The target is a bacterial phosphohistidine phosphatase.

Target sequence: MKKLYLVRHADAESPHFGGSDFNRKLTAFGENKATSLGLLLKNRYIDPDLIVSSDALRAKQTAHILAETLNYKKQIVQENKIYMGGEQQLNDFLMMLDPDIKSVVLVGHNPTLSAFAHTQALQASYSMQPAGVIGLTYSVHDWSEINSRDCSFLFYEWPK

Starting binder: MRVRVDYPDDGVLEAEIKSQADMEKLVEEILEAMGGLARLRRLSGPPSDFRRLERLLEERRRAR

Modelled complex:
């Protein structure tokens, strides 16, 4: 049994010409929403074996806040393909995860996260809010075995 | 010329493009973000300048 929690990064500053989209940071509002999301996950007794994020600053900041709120002590893994890639790259990354990892929080971006969730589980038909989370479960023993046939939708939530 | 850039992740940018160098800078910023999938829209200025910008973006996408 594998559990996947797809998190869209929290509210970030608007882009500007001459600035770097990669380096857009969370707003103060976004930071507060990420903390609220962490409490929501904690109240659901979610204790991830792995937190992984896009290496874009807004996703890294979201993941860091979640790690602090969840008392997650391990290193947060960063993966550029979550920033630069699409659904296939996300799927390929997940399929290579260590079999001993059973629960994953993955912080990424729309539209790819929302599209991936819907592809995996038809019930997960949402346009994710900032700091939103979709929970999925796979009836598999190894991440290399994940597919939509063994995927079940658990929930969709976001901080209000 | 003024243009609007719509990034996939709800980022919206408006930019003033005053030169070829501005066009090249904007194209590189787009290509370095989120798979290079942002959409361009013209807000003001000559349509021919906007078409040049679009062609530059398309050329650089193919080169990557």
């Amino acid at each position: 049994m594998k559990k996947l929690y797809l998190v869209r990064h929290a509210d970030a500053e608007s882009p500007h010409f001459g600035g770097s989209d990669f380096n857009r940071k969370l707003t103060a509002f976004g930071e507060n929403k990420a903390t609220s999301l962490g409490l929501l996950l904690k109240n659901r007794y979610i204790d991830p074996d792995l937190i992984v994020s896009s290496d874009a600053l807004r996703a890294k900041q979201t993941a860091h806040i979640l790690a602090e709120t969840l008392n997650y002590k391990k290193q947060i893994v960063q993966e550029n393909k979550i920033y630069m890639g699409g659904e296939q790259q996300l799927n390929d990354f997940l399929m290579m995860l260590d079999p001993d990892i059973k629960s994953v929080v993955l912080v990424g971006h729309n539209p790819t996260l929302s599209a991936f969730a819907h592809t995996q589980a038809l019930q997960a038909s949402y346009s994710m809010q900032p700091a939103g989370v979709i929970g999925l479960t796979y009836s598999v023993h190894d991440w290399s075995e994940i597919n939509s046939r063994d995927c079940s939708f658990l929930f969709y939530e976001w901080p209000k | 010329m003024r243009v609007r850039v719509d990034y996939p992740d709800d980022g919206v940018l408006e930019a003033e493009i005053k030169s070829q160098a501005d066009m090249e800078k904007l194209v590189e910023e787009i290509l370095e973000a989120m798979g290079g999938l942002a959409r361009l829209r013209r807000l003001s200025g000559p349509p021919s300048d906007f078409r040049r910008l679009e062609r530059l973006l398309e050329e650089r996408r193919r080169a990557r």

Every structure and every change in binding described here is predicted by computation, and none is confirmed by measurement.

## Variant 1

What do the binder edits glycine 11 to alanine, glutamate 29 to glutamine and glycine 35 to phenylalanine do to the modelled interaction?

Prediction: They tighten it, and this becomes the working design.

Glu29 hydrogen-bonds to the backbone of target Gly18. Gln29, which can donate hydrogen bonds as well as accept them, also reaches the backbone of target His16 and Gly19. Where the glycines only grazed the surface, Ala11 rests on target Pro15 and Phe35 on target Met84. Binder Asp9 loses contact with target His9 and its hydrogen bond to His109. Any of the edits could account for the gain.

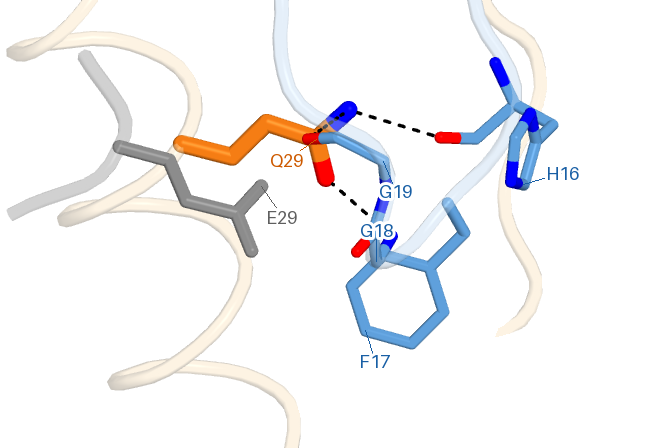
Glutamate 29 to glutamine beside target His16, Phe17, Gly18 and Gly19, with the old side chain gray, the new orange and the target blue. The close-ups each come from a single predicted structure, whose polar contacts are dashed; the text counts only contacts that most of the models share.

## Variant 2

With alanine 11 to isoleucine, aspartate 22 to serine and phenylalanine 35 to glutamate, would the binder be expected to bind less well than the working design?

Prediction: Yes, far less well.

No reliable placement emerges. The original residues touch target Pro15, Phe17 and Met84, respectively. A charge beside greasy Met84 is a plausible cost, but the edits cannot be separated.

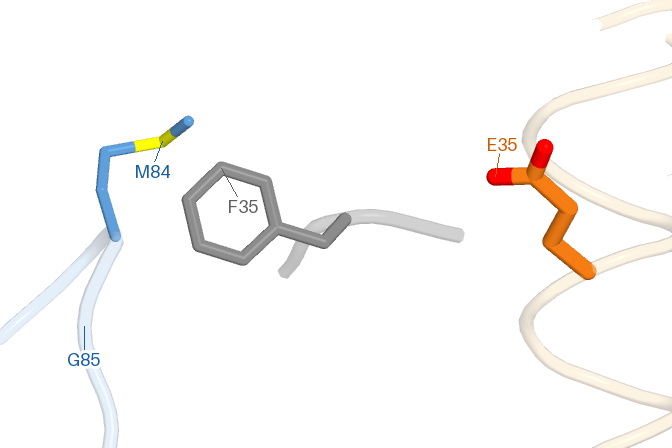
Phenylalanine 35 to glutamate near target Met84 and Gly85, laid onto the earlier design's pose.

## Variant 3

Do aspartate 10 to asparagine, alanine 11 to leucine and alanine 15 to tyrosine reduce the binder's predicted hold?

Prediction: Yes, greatly.

Asn10 lacks the charge for Asp10's salt bridge with target Arg8. The larger replacements may crowd target Pro15 and Phe17, where the alanines fit. The binding geometry is uncertain, so these remain inferences.

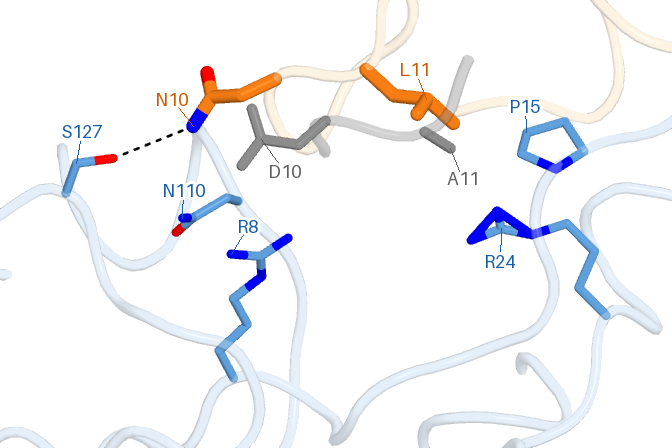
Alanine 11 to leucine and aspartate 10 to asparagine near target Arg8, Pro15 and Arg24.

## Variant 4

With aspartate 9 to alanine and glutamate 32 to aspartate, the binder's computed affinity stays about the same. True or false?

Prediction: False; it falls steeply.

Binder Asp9 forms salt bridges with target Arg24 and Arg58, whereas Ala9 merely touches Asn110. Binder Glu32 hydrogen-bonds to target Ser20 and the Asp21 backbone, while the shorter Asp32 only brushes Tyr83. Both losses probably matter.

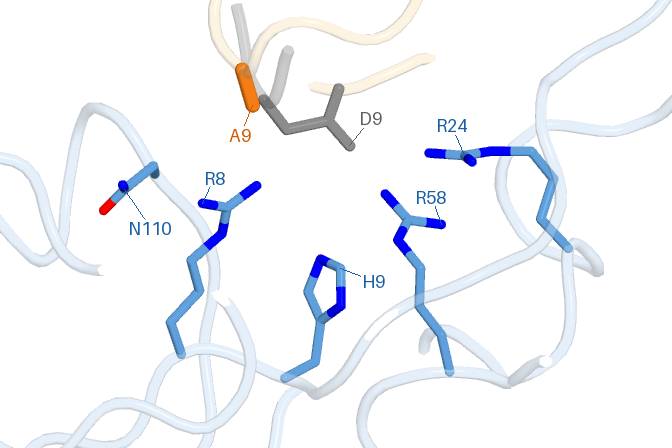
Aspartate 9 to alanine among target Arg8, His9, Arg24, Arg58 and Asn110.

## Variant 5

True or false: with phenylalanine 35 to tyrosine, the binder is expected to outperform the working design.

Prediction: False; they roughly tie, and Phe35 stays.

Either ring lies against target Met84, so the hydroxyl appears tolerated. Binder Asp9 regains its contacts with target His9 and His109 without evident benefit.

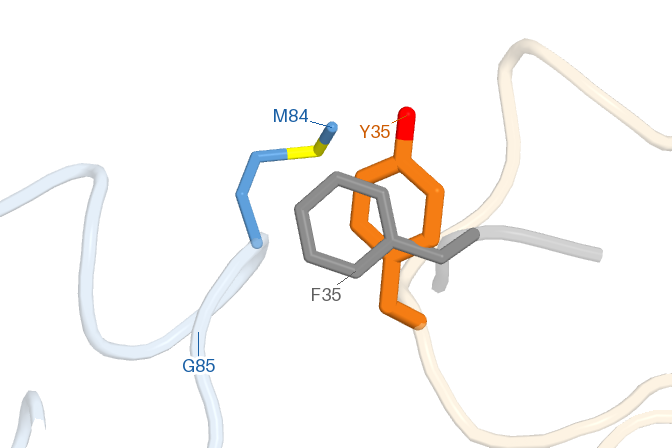
Phenylalanine 35 to tyrosine beside target Met84 and Gly85.

## Variant 6

Does the binder lose or gain predicted affinity with glutamate 32 to arginine and methionine 34 to aspartate?

Prediction: It loses affinity.

Arg32 gives up the hydrogen bonds to target Ser20 and Asp21. Met34 lies against target Tyr83 and His109, but Asp34 finds no lasting partner. Binder Gln29 also loses its bond to target Gly19, so the disturbance seems to spread.

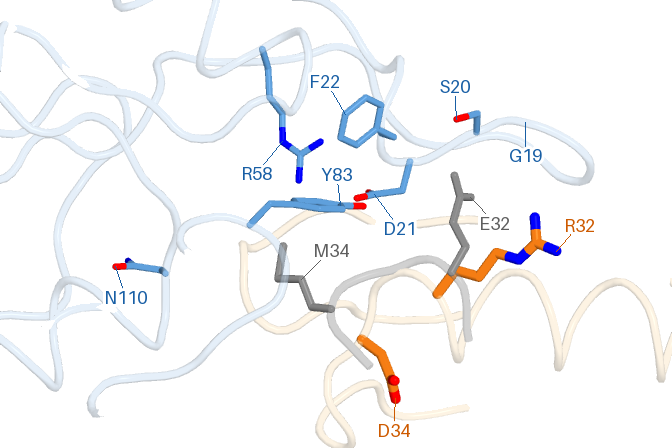
Glutamate 32 to arginine and methionine 34 to aspartate near target Ser20, Asp21 and Tyr83.

## Variant 7

What do the binder edits isoleucine 17 to alanine and alanine 33 to glycine do to the modelled interaction?

Prediction: They loosen it.

Both remove carbon from the interface. Ala17 no longer reaches target Phe17, and Gly33 lacks the methyl that touched target Asp21. Binder Glu32 gains contacts with target Asp21 and the Phe22 backbone, apparently too little to compensate.

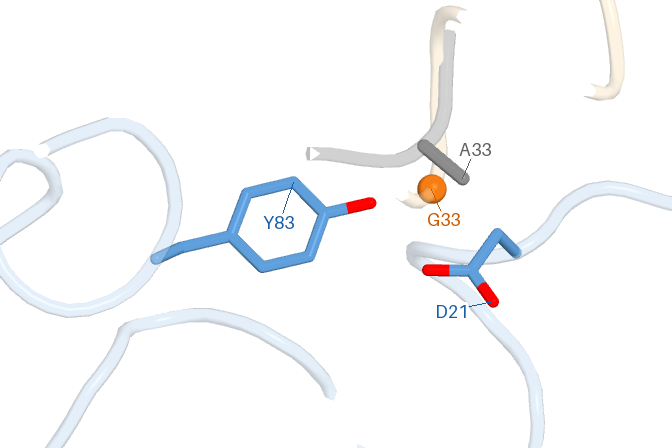
Alanine 33 to glycine near target Asp21 and Tyr83.

## Variant 8

With proline 8 to leucine and leucine 26 to aspartate, would the binder be expected to bind less well?

Prediction: Yes, by a wide margin.

The complex cannot be modelled with confidence. Binder Pro8 meets target Pro111 and may stiffen the loop carrying Asp9. Leu26, on the binder's first helix, covers target Phe17, where burying a charge would probably be costly.

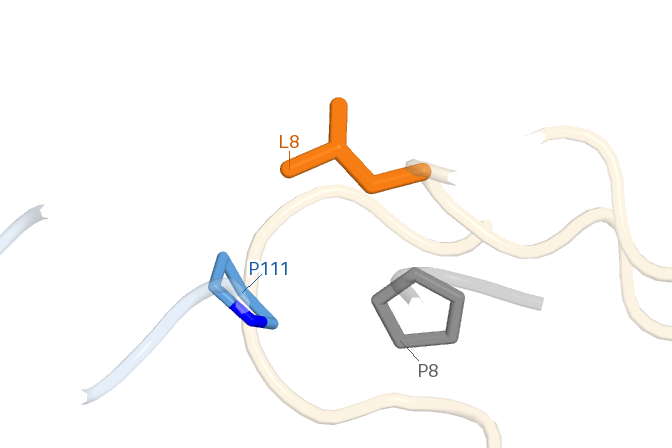
Proline 8 to leucine beside target Pro111.

## Variant 9

Do leucine 13 to isoleucine and glutamine 29 to arginine reduce the binder's predicted hold?

Prediction: Yes, severely.

The binder finds no dependable position. Leu13, on its second strand, spans target Pro15, His16 and Phe17, and Gln29 bonds to that loop's backbone. Altered branching or a longer, charged side chain could each spoil the fit.

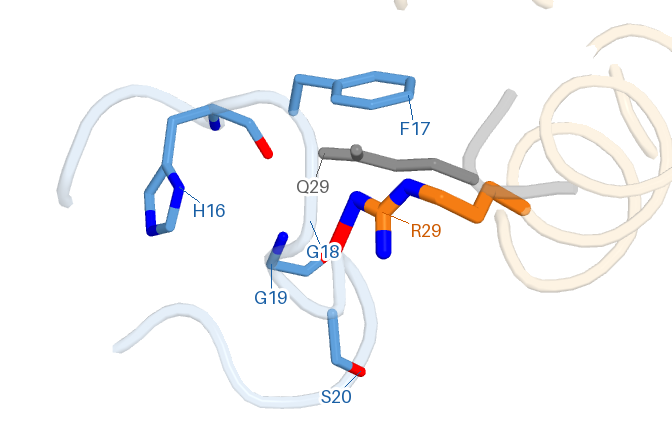
Glutamine 29 to arginine beside the target loop from His16 to Ser20.

## Variant 10

With phenylalanine 35 to leucine, the binder's computed affinity stays about the same. True or false?

Prediction: False; it is far lower.

This edit alone leaves the binder's placement uncertain. Since tyrosine is tolerated against target Met84, the site seems to favor a flat aromatic ring, and hydrophobicity alone appears insufficient.

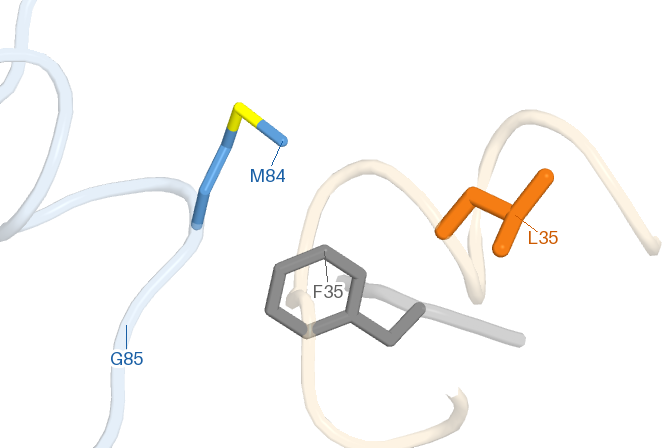
Phenylalanine 35 to leucine near target Met84 and Gly85.

## Variant 11

True or false: with methionine 34 to histidine, the binder is expected to outperform the working design.

Prediction: True, and this becomes the working design.

His34 gives up methionine's contacts with target Tyr83 and His109 and only skims Asn110 and Pro111. Binder Glu32 gains contacts with target Asp21 and the Phe22 backbone, but it does so in variant 7 too. The contacts do not clearly explain the gain.

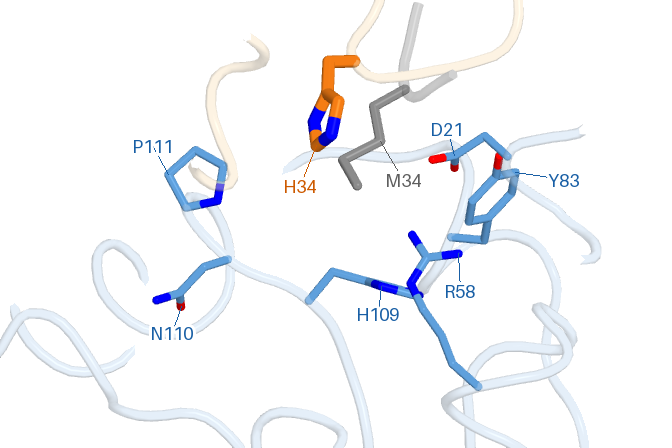
Methionine 34 to histidine near target Tyr83, His109, Asn110 and Pro111.

## Variant 12

Does the binder lose or gain predicted affinity with aspartate 22 to phenylalanine and glutamine 29 to asparagine?

Prediction: It loses a great deal.

No trustworthy arrangement appears. Asn29 keeps the amide but may be too short to reach the backbone of target His16, Gly18 and Gly19. The new ring at binder position 22 may also crowd target Phe17.

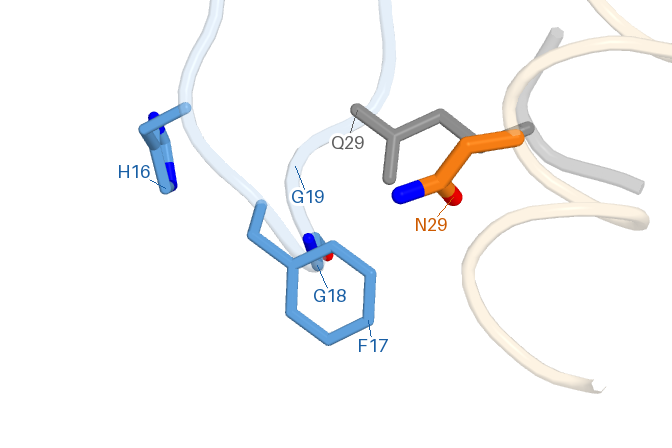
Glutamine 29 to asparagine beside target His16, Phe17, Gly18 and Gly19.

## Variant 13

What do the binder edits histidine 34 to proline and leucine 37 to arginine do to the modelled interaction?

Prediction: They tighten it, and both join the working design.

Where histidine hardly touched the target, Pro34 nestles against its Tyr83 and Met84. Binder Phe35 leaves target Gly85 for Tyr83 and His109, and binder Asp10 regains its salt bridge with target Arg8. Proline's rigidity may organize the loop. Neither residue at position 37 makes lasting target contact, though an indirect contribution is possible.

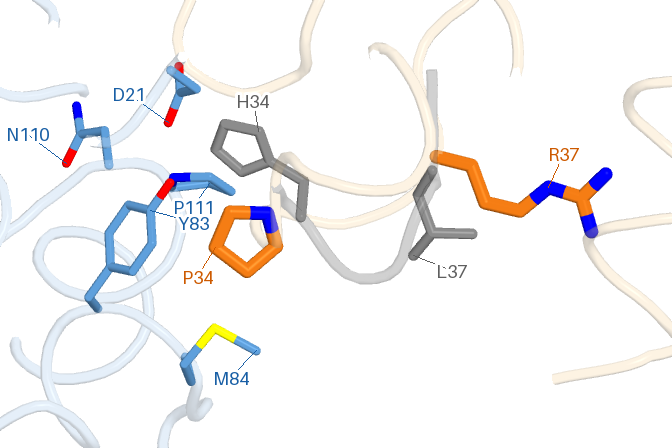
Histidine 34 to proline and leucine 37 to arginine, with target Asp21, Tyr83 and Met84.

## Variant 14

With lysine 25 to phenylalanine, glutamine 29 to tryptophan and proline 34 to leucine, would the binder be expected to bind less well?

Prediction: Yes, much less well.

How this variant would sit is unclear. Binder Lys25 and Gln29 already adjoin target Phe17, so large rings may not fit. Trp29 also lacks the hydrogen-bonding amide, and Leu34 lacks proline's restraint beside target Tyr83 and Met84.

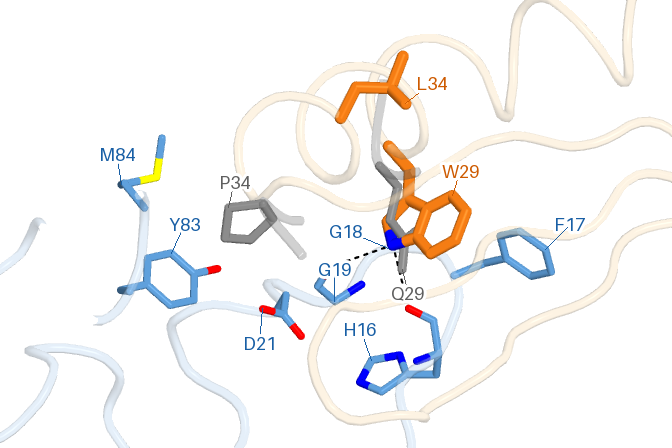
Glutamine 29 to tryptophan and proline 34 to leucine near target Phe17, Gly18, Tyr83 and Met84.

## Variant 15

Does proline 34 to glutamine reduce the binder's predicted hold?

Prediction: Yes, the hold is reduced.

Gln34 keeps contact with target Tyr83 but loses Met84, while binder Phe35 slides from target Tyr83 and His109 onto Met84. This single edit supports the idea that proline helps position its aromatic neighbor.

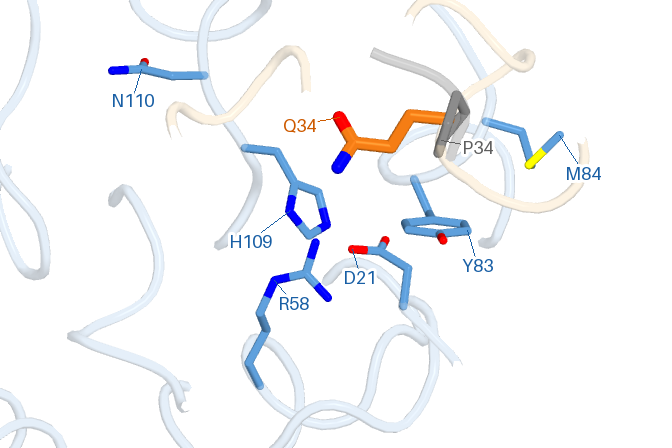
Proline 34 to glutamine near target Tyr83, Met84 and His109.

## Variant 16

With aspartate 10 to glutamate and alanine 11 to glycine, the binder's computed affinity stays about the same. True or false?

Prediction: False; it drops sharply.

The longer Glu10 abandons target Arg8 for His9, Arg24 and Arg58, and binder Asp9 loses its bridge to Arg24. Gly11 scarcely reaches target Pro15, and binder Pro8 leaves target Pro111. The new salt bridges apparently cannot offset the disturbed loop.

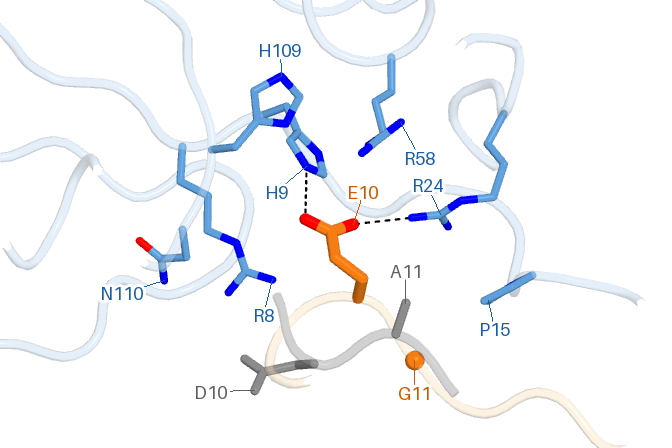
Aspartate 10 to glutamate and alanine 11 to glycine near target Arg8, Pro15, Arg24 and Arg58.

## What the target favors

The best design is variant 13: MRVRVDYPDDAVLEAEIKSQADMEKLVEQILEAPFGRARLRRLSGPPSDFRRLERLLEERRRAR

It carries Ala11, Gln29, Pro34, Phe35 and Arg37. Its interface is modelled with confidence, and it is predicted to bind far better than the starting binder.

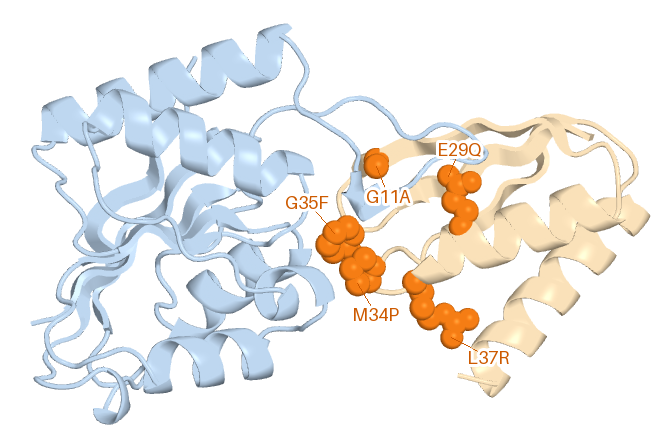
The final complex, with the target pale blue, the binder pale orange and side chains that differ from the start as orange spheres.

The predictions favor short acidic side chains at binder positions 9 and 10, facing target Arg8, Arg24 and Arg58, with Pro8 against target Pro111. They favor a close fit around target Pro15 and Phe17, built from small Ala11 and Ala15, hydrophobic Leu13, Ile17 and Leu26, and the flanking Asp22 and Lys25. Glutamine at binder position 29 suits the target's exposed loop backbone. Proline at 34 and an aromatic ring at 35 suit the patch of target Tyr83, Met84 and His109.

They disfavor neutralizing the binder's acidic pair, shrinking or charging its hydrophobic contacts, adding bulk around target Pro15 and Phe17, and replacing Gln29. Most of these warnings rest on combined edits. The preferences for binder Pro34 over glutamine and Phe35 over leucine rest on single edits.